# A nanobody against a DUF6626 family protein

The target is a DUF6626 family protein from Sphingomonadaceae.

Target sequence: MIVDDIYTFFRAVGATSSHAQFSVQHMGHSRRYYDYLRCSRAQPNVRAVLRLALTLLDMALDSDLTPDQNRRASGLGKRAFAYVIRRCRPNHPSKR

Starting nanobody, numbered sequentially rather than by an antibody scheme: EVQLVESGGGLVQAGGSLRLSCVASGITLGNRMIAWYRQPPGNERDWVATIIGIFEIYADSVKGRFTVSRDNAKNTLYLQMNSLEPEDTATYYCWDWEARIWGQGTLVTVSS

The predicted pose of the binder on its target:
């Protein structure tokens, strides 16, 4: 699950210290949300994954991270955006 | 007023290459999330590629063959399509996620 890989990376770089902090600070949900996803195998909320993707984009450009950490952030960020894109299909908008 | 205009479509032999352009006006592309979609005859619009900031993201069916890029000086999004197959025949559209607008489309026909 993409969210597990992101959590592991955030732990490794010090961006989060707990499941609860990850849920609230990085996903914008209740303290138990990440535990809920892990236990239920539910698909993560698209807005939560978008928040993670935007954070990863910033990390990919962060000069305080190592080049390896930037590359890992970039890889995860692309996966997170792909998740969002596949689930947020464009509406058929008026051309007017 | 925001407008996206695609161009560069045409008839090409299988195995050939083509470069599509999407010129934006009324917005600055910059780091915006902008995408290419395609609509094969009689089908829904399918996602092809997206660029956002430094990220280039591709559908599995086009990875390794297509490259999306952006020239901010020309306010233009590009799609370089290589190793074209008949299954790539479609009308290609660009889409801006923020303004939620489509271009008019440009037809690509790949003959066997």
């Amino acid at each position: 699950m993409i969210v597990d890989d992101i959590y592991t990376f955030f732990r490794a770089v010090g961006a989060t210290s707990s499941h609860a902090q990850f849920s609230v600070q990085h996903m914008g949900h209740s303290r138990r949300y990440y535990d809920y996803l892990r236990c239920s195998r539910a698909q993560p909320n698209v807005r939560a994954v978008l928040r993670l993707a935007l954070t990863l984009l910033d990390m990919a450009l962060d000069s305080d991270l190592t080049p390896d950490q930037n590359r890992r952030a970039s890889g995860l960020g692309k996966r997170a955006f792909a998740y969002v894109i596949r689930r947020c299909r464009p509406n058929h908008p008026s051309k007017r | 007023e925001v407008q996206l205009v695609e161009s560069g479509g045409g008839l090409v032999q299988a195995g050939g290459s083509l470069r599509l352009s999407c010129v934006a006006s009324g917005i600055t592309l910059g780091n915006r999330m902008i995408a290419w979609y395609r609509q094969p005859p009689g089908n829904e619009r399918d996602w092809v590629a997206t660029i956002i900031g430094i990220f280039e993201i591709y559908a599995d069916s086009v990875k390794g063959r297509f490259t999306v890029s952006r020239d901010n000086a020309k306010n233009t999004l590009y799609l370089q399509m290589n190793s074209l197959e008949p299954e790539d025949t479609a009308t290609y559209y660009c889409w801006d996620w923020e303004a939620r607008i489509w271009g008019q489309g440009t037809l690509v026909t790949v003959s066997s």

All structures and binding outcomes here are computed predictions, not measurements.

## Round 1: I57M and W97Y

The starting nanobody is the first template. Its Ile57, in CDR2, touches target Lys78, Phe81 and Ala82, while Trp97, in CDR3, meets Cys88, Arg89 and Pro90. What I57M and W97Y do to predicted binding is weaken it sharply. No reliable pose emerges. A more flexible chain or a smaller ring could each be responsible.

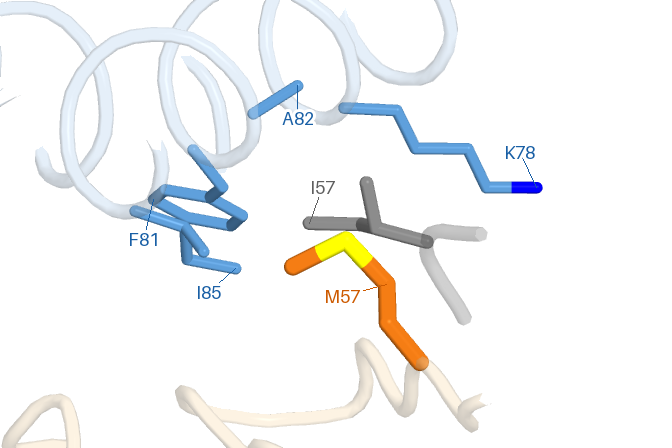
I57M near target Lys78, Phe81, Ala82 and Ile85, with the old side chain gray, the new one orange and target residues blue. In every panel, a dashed line is a polar contact in that particular model; a bond that most other predictions lack is treated as absent in the text.

## Round 2: I52L and W95D

Binder Ile52, in CDR2, rests on target Phe81, and Trp95, in CDR3, on Pro90. The I52L/W95D variant is predicted to bind far worse. Its placement is uncertain. Aspartate seems a poor partner for a nonpolar proline ring, but the leucine may also contribute.

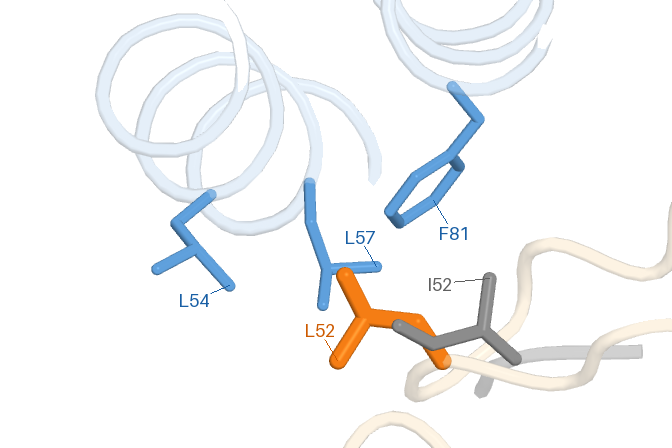
I52L near target Leu54, Leu57 and Phe81.

## Round 3: W95L

Trp95, the binder residue against target Pro90, now changes alone. A note on W95L: predicted binding goes down steeply. The complex cannot be modelled with confidence. Since leucine is also hydrophobic, the proline probably needs the broad aromatic face of tryptophan.

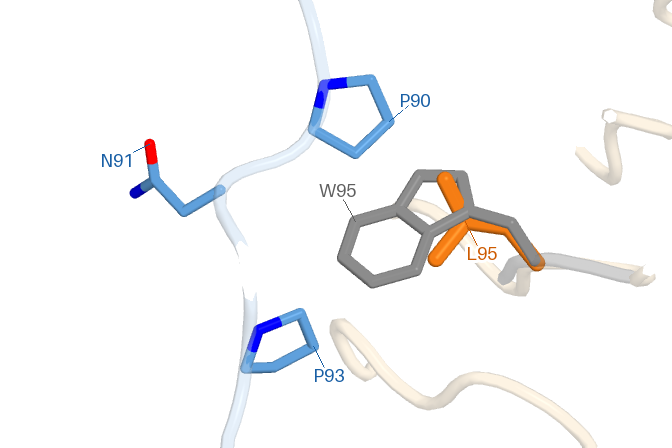
W95L laid onto the template's pose, near target Pro90, Asn91 and Pro93.

## Round 4: T50I and R100T

Binder Thr50, in CDR2, contacts target Ile85, and Arg100, in CDR3, only grazes Asn91. With T50I and R100T, the modelled association seems to deteriorate badly. No dependable pose results. Isoleucine may crowd the threonine's space, though the two edits cannot be separated.

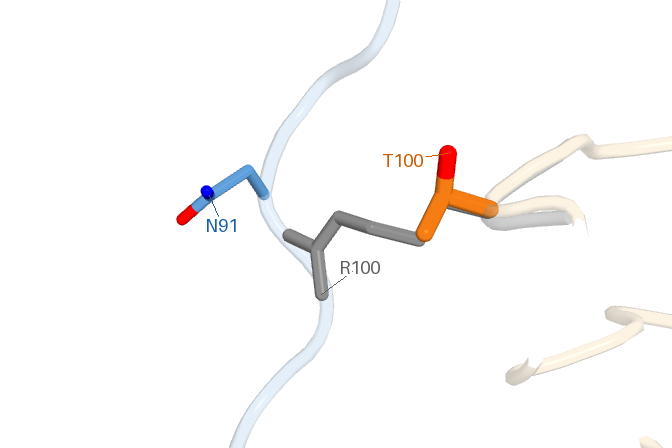
R100T laid onto the template's pose, near target Asn91.

## Round 5: I54P

Ile54, in the binder's CDR2, leans on target Leu61. Swapped into the template, I54P boosts predicted binding. Pro54 keeps Leu61 and reaches Leu57, which binder Ile52 now touches too. Proline restricts the backbone and may hold the loop in a shape that suits these helical leucines. This variant becomes the template.

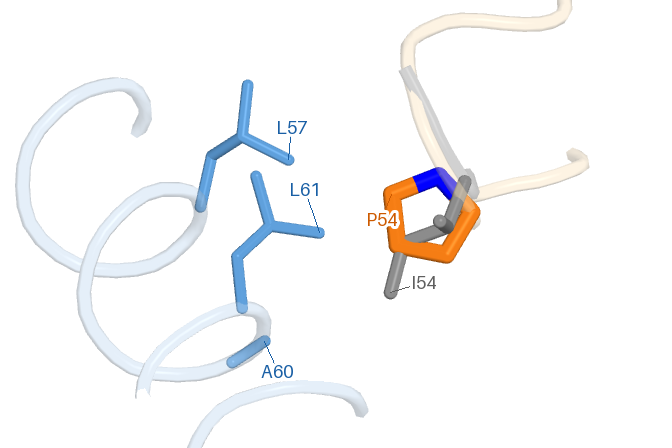
I54P near target Leu57, Ala60 and Leu61.

## Round 6: W97I

In the new template, binder Trp97 covers target Cys88 and Pro90. With W97I, predicted binding comes out much weaker than for the template. The nanobody finds no convincing position. A compact branched chain probably cannot span this loop as the flat indole does.

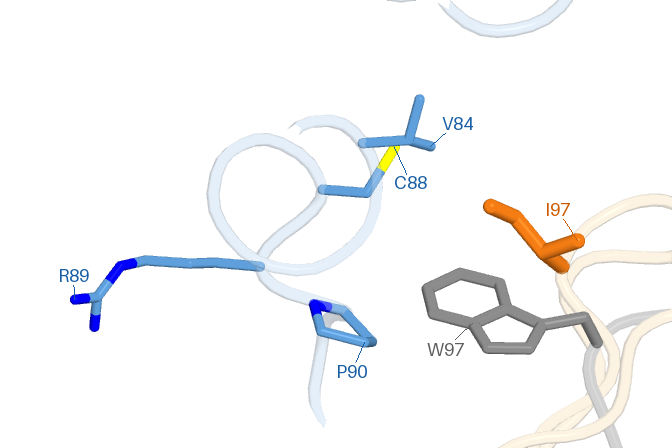
W97I near target Val84, Cys88, Arg89 and Pro90.

## Round 7: I57K

Binder Ile57 lies against target Lys78, Phe81 and Ala82. What I57K does to predicted binding is weaken it greatly. The pose becomes unreliable. Lysine likely gives up a snug nonpolar fit while bringing a positive charge close to Lys78.

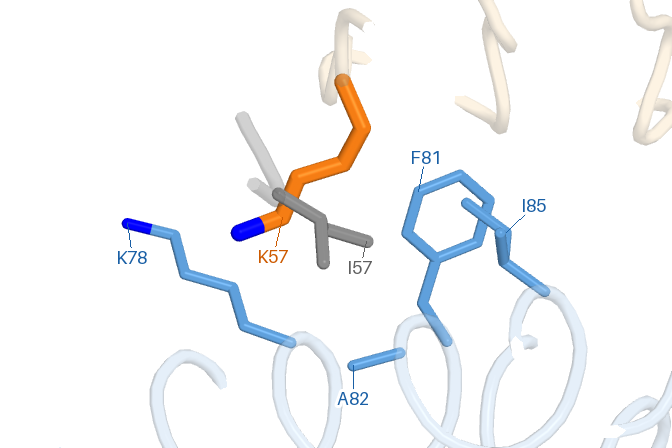
I57K near target Lys78, Phe81, Ala82 and Ile85.

## Round 8: E56R

Glu56, in the binder's CDR2, only brushes target Lys78. The E56R variant is expected to bind far worse. It has no trustworthy pose. So faint a contact explains little, but charge acts at a distance, and the reversal may turn attraction to this basic surface into repulsion.

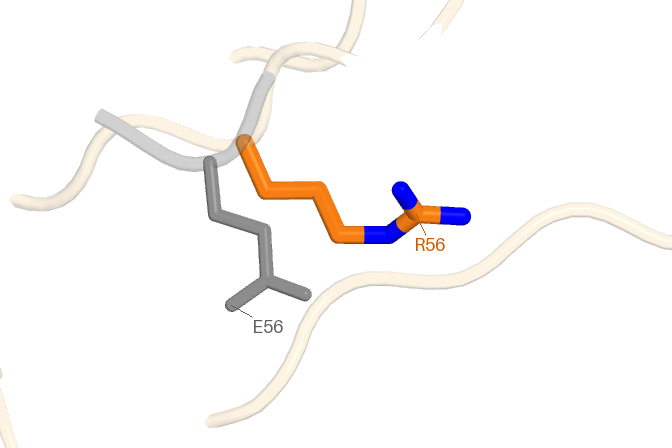
E56R, with no target residue close enough to be drawn.

## Round 9: Y58Q and W97T

Binder Tyr58, in CDR2, skims target Arg86, while Trp97 sits on Cys88 and Pro90. A note on Y58Q with W97T: computed binding drops heavily. The arrangement of the complex is unresolved. Losing Trp97 could suffice, as round 6 suggests, so the effect of Gln58 is unknown.

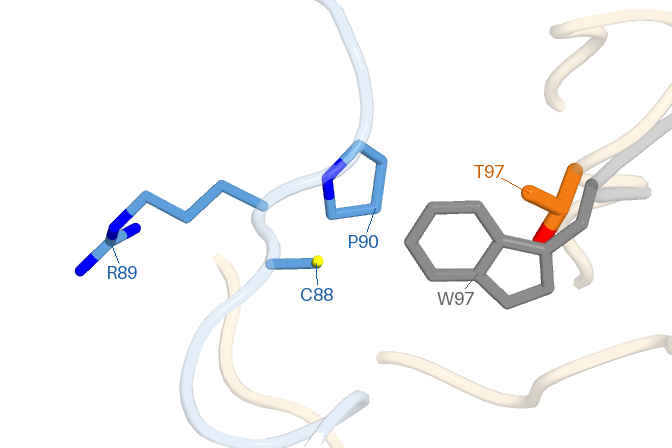
W97T laid onto the template's pose, near target Cys88, Arg89 and Pro90.

## Round 10: F55W

Phe55, in the binder's CDR2, nestles among target Leu57, Ala60, Ser74, Gly77, Lys78 and Phe81. With F55W, the predicted association seems to improve. Trp55 retains these neighbours, adds Leu56 and forms a hydrogen bond to Ser74, while binder Met33 gains Phe81. The small alanine and glycine probably leave room for the larger ring, which also offers an NH donor. The edit joins Pro54 in the template.

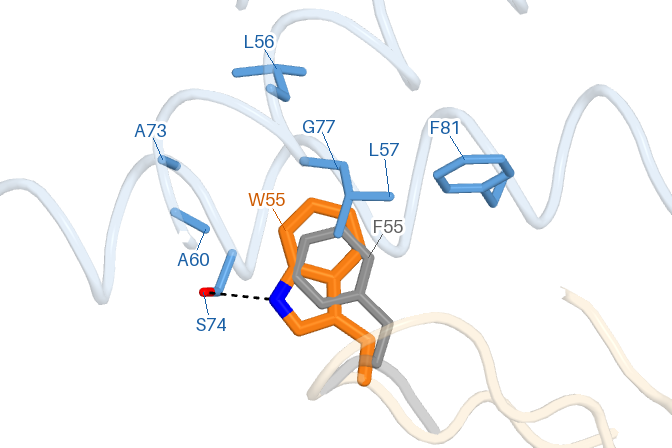
F55W among target Leu56, Leu57, Ala60, Ala73, Ser74, Gly77 and Phe81.

## Round 11: T50L and I52G

Binder Thr50 touches target Ile85, and Ile52 touches Leu57 and Phe81. Introduced into the template, T50L and I52G severely impair predicted binding. The pose shifts: Leu50 meets Phe81, and Gly52 hardly reaches Leu57. Binder Asn31, Met33 and Trp97 find new partners, but Met33 loses Ile85, and Trp55 loses Leu56 and Ala60. Adding bulk at one position while removing it at the other plausibly unseats CDR2.

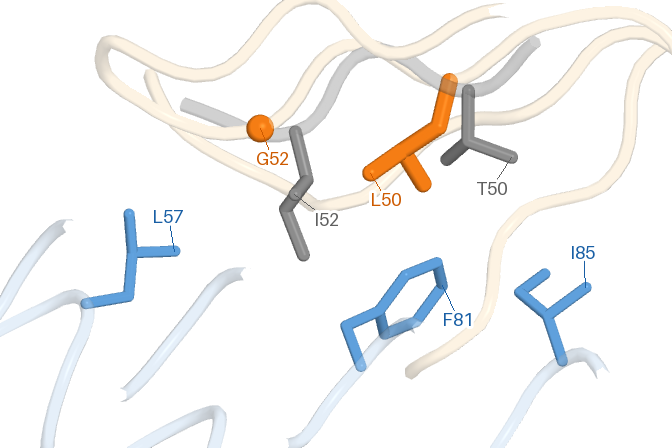
T50L and I52G near target Leu57, Phe81 and Ile85.

## Round 12: R32N

Arg32, in the binder's CDR1, has no persistent contact with the target. With R32N, predicted binding comes out weaker than for the template. Asn32 makes no lasting contact either, so the interface does not explain the loss.

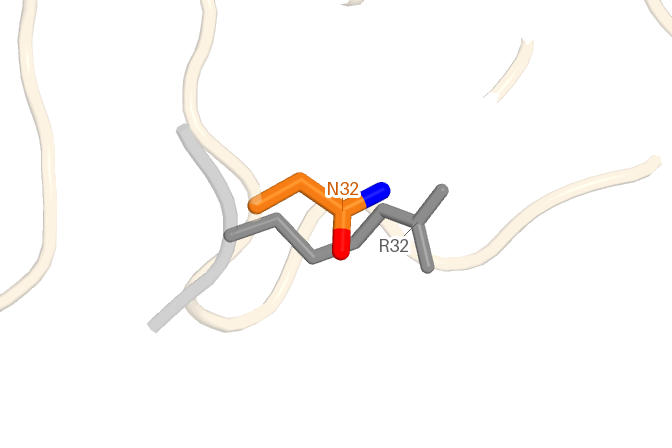
R32N, with no target residue near enough to be shown.

## Round 13: I52V and E98T

Binder Ile52 contacts target Leu57 and Phe81, whereas Glu98, in CDR3, has no regular partner. What I52V and E98T do to predicted binding is strengthen it. Val52 keeps only Phe81, and Thr98 also lacks steady contact. The contacts do not account for the gain, and neither edit can be credited alone. Both enter the template.

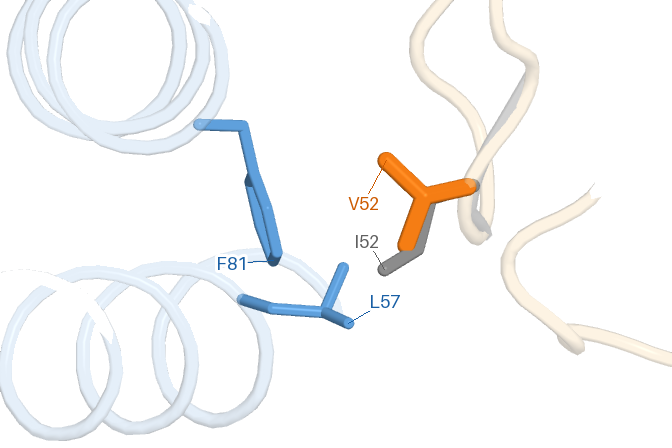
I52V near target Leu57 and Phe81.

## Round 14: I57D

Binder Ile57 now rests on target Lys78 and Phe81. The I57D variant is predicted to bind much worse. Asp57 holds neither contact and forms no salt bridge with the lysine. Both charges have now fared poorly here, suggesting that the site needs nonpolar contact with the phenyl ring and the lysine's carbon chain.

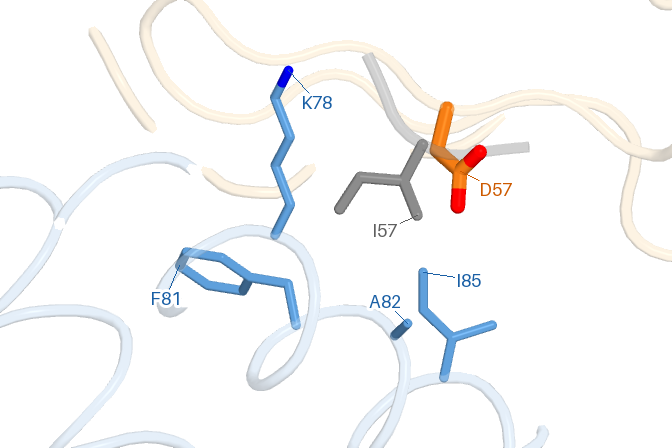
I57D near target Lys78, Phe81, Ala82 and Ile85.

## Round 15: W55Y

Binder Trp55 fills the pocket bounded by target Leu56, Leu57, Ala60, Gly77 and Phe81, and hydrogen-bonds to Ser74. A note on W55Y: predicted binding falls a long way. Tyr55 loses Leu56, Ala60 and the hydrogen bond. Binder Pro54 picks up Leu57, but Ile57 loses Lys78. The smaller ring probably underfills the pocket, and its hydroxyl appears badly placed to substitute for the indole NH.

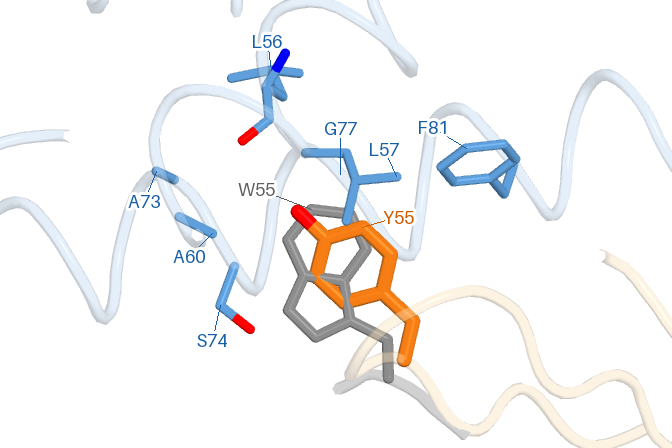
W55Y among target Leu56, Leu57, Ala60, Ala73, Ser74, Gly77 and Phe81.

## Round 16: P54M and R100Y

Binder Pro54 touches target Leu61, and Arg100 has no stable contact. With P54M and R100Y, the computed association seems to deteriorate. Met54 reaches Leu57 and Ala60 as well as Leu61, while Tyr100 engages nothing consistently. Proline's rigidity may matter more than added contact, although Tyr100 could share the blame.

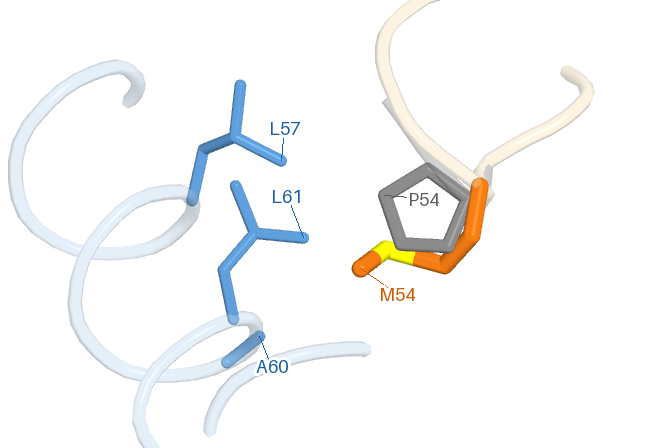
P54M near target Leu57, Ala60 and Leu61.

## Round 17: W55N

The edit again falls on binder Trp55, with its broad nonpolar contacts and hydrogen bond to target Ser74. Placed in the template, W55N strongly impairs predicted binding. No credible pose remains. Asparagine can donate a hydrogen bond, but is probably too small and polar for this pocket.

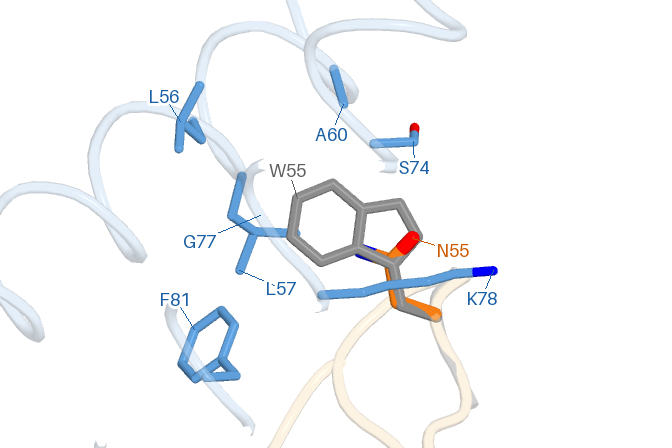
W55N laid onto the template's pose, among target Leu56, Leu57, Ala60, Ser74, Gly77, Lys78 and Phe81.

## Round 18: V52I and W55F

Binder Val52 touches target Phe81, and Trp55 occupies the pocket at Ser74. With V52I and W55F, which restore the starting residues, predicted binding comes out weaker than for the template. Ile52 and Pro54 regain target Leu57, and Ile57 regains Ala82, but Phe55 lacks Leu56 and the hydrogen bond. The loss agrees with round 10, though the share due to Ile52 is not isolated.

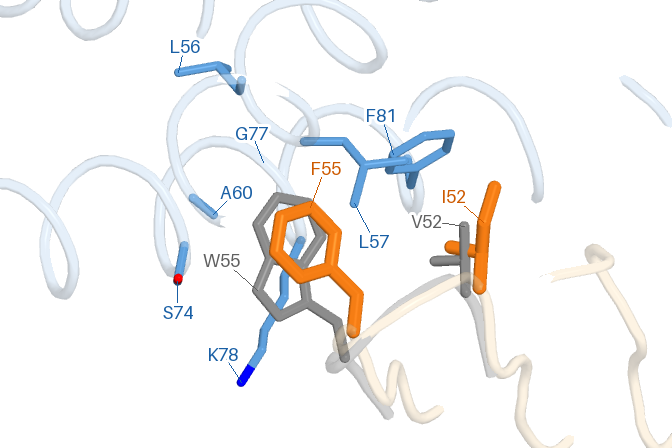
V52I and W55F near target Leu56, Leu57, Ala60, Ser74, Gly77, Lys78 and Phe81.

## The resulting design

The best design is the template from round 13, carrying I52V, I54P, F55W and E98T. It is predicted to bind far better than the starting nanobody, with a confidently modelled interface.

Final sequence: EVQLVESGGGLVQAGGSLRLSCVASGITLGNRMIAWYRQPPGNERDWVATIVGPWEIYADSVKGRFTVSRDNAKNTLYLQMNSLEPEDTATYYCWDWTARIWGQGTLVTVSS

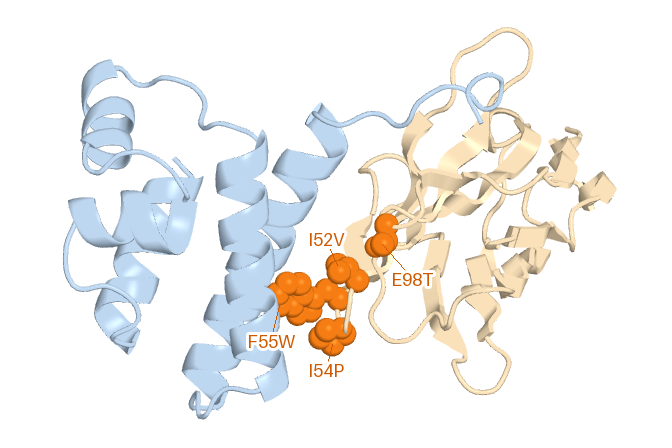
The final complex, with the target pale blue, the binder pale orange and side chains that differ from the start as orange spheres.

## What the target wants from a binder

On the target's helices, the predictions favor closely fitted nonpolar side chains. Binder position 55 does best with tryptophan, which fills the pocket between Leu56, Ala60, Gly77 and Phe81 and hydrogen-bonds to Ser74. Proline is favored at 54, against Leu61, and isoleucine at 57, against Lys78 and Phe81. Binder Val52 and Met33 also meet Phe81, while Met33, Trp47 and Thr50 surround Ile85.

On the target's loop, the predictions favor aromatic faces, with binder Tyr37, Trp95, Trp97 and Trp102 gathered around Pro90. The framework adds polar contacts that no edit tests: a salt bridge from Glu44 and a backbone hydrogen bond from Arg45 to target Arg89, and a hydrogen bond from Trp102 to the backbone of Asn91.

The predictions disfavor smaller side chains at binder positions 55, 95 and 97, either charge at 57, arginine at 56 and asparagine at 32. Enlarging Thr50 is also suspect, though it is tried only alongside other edits.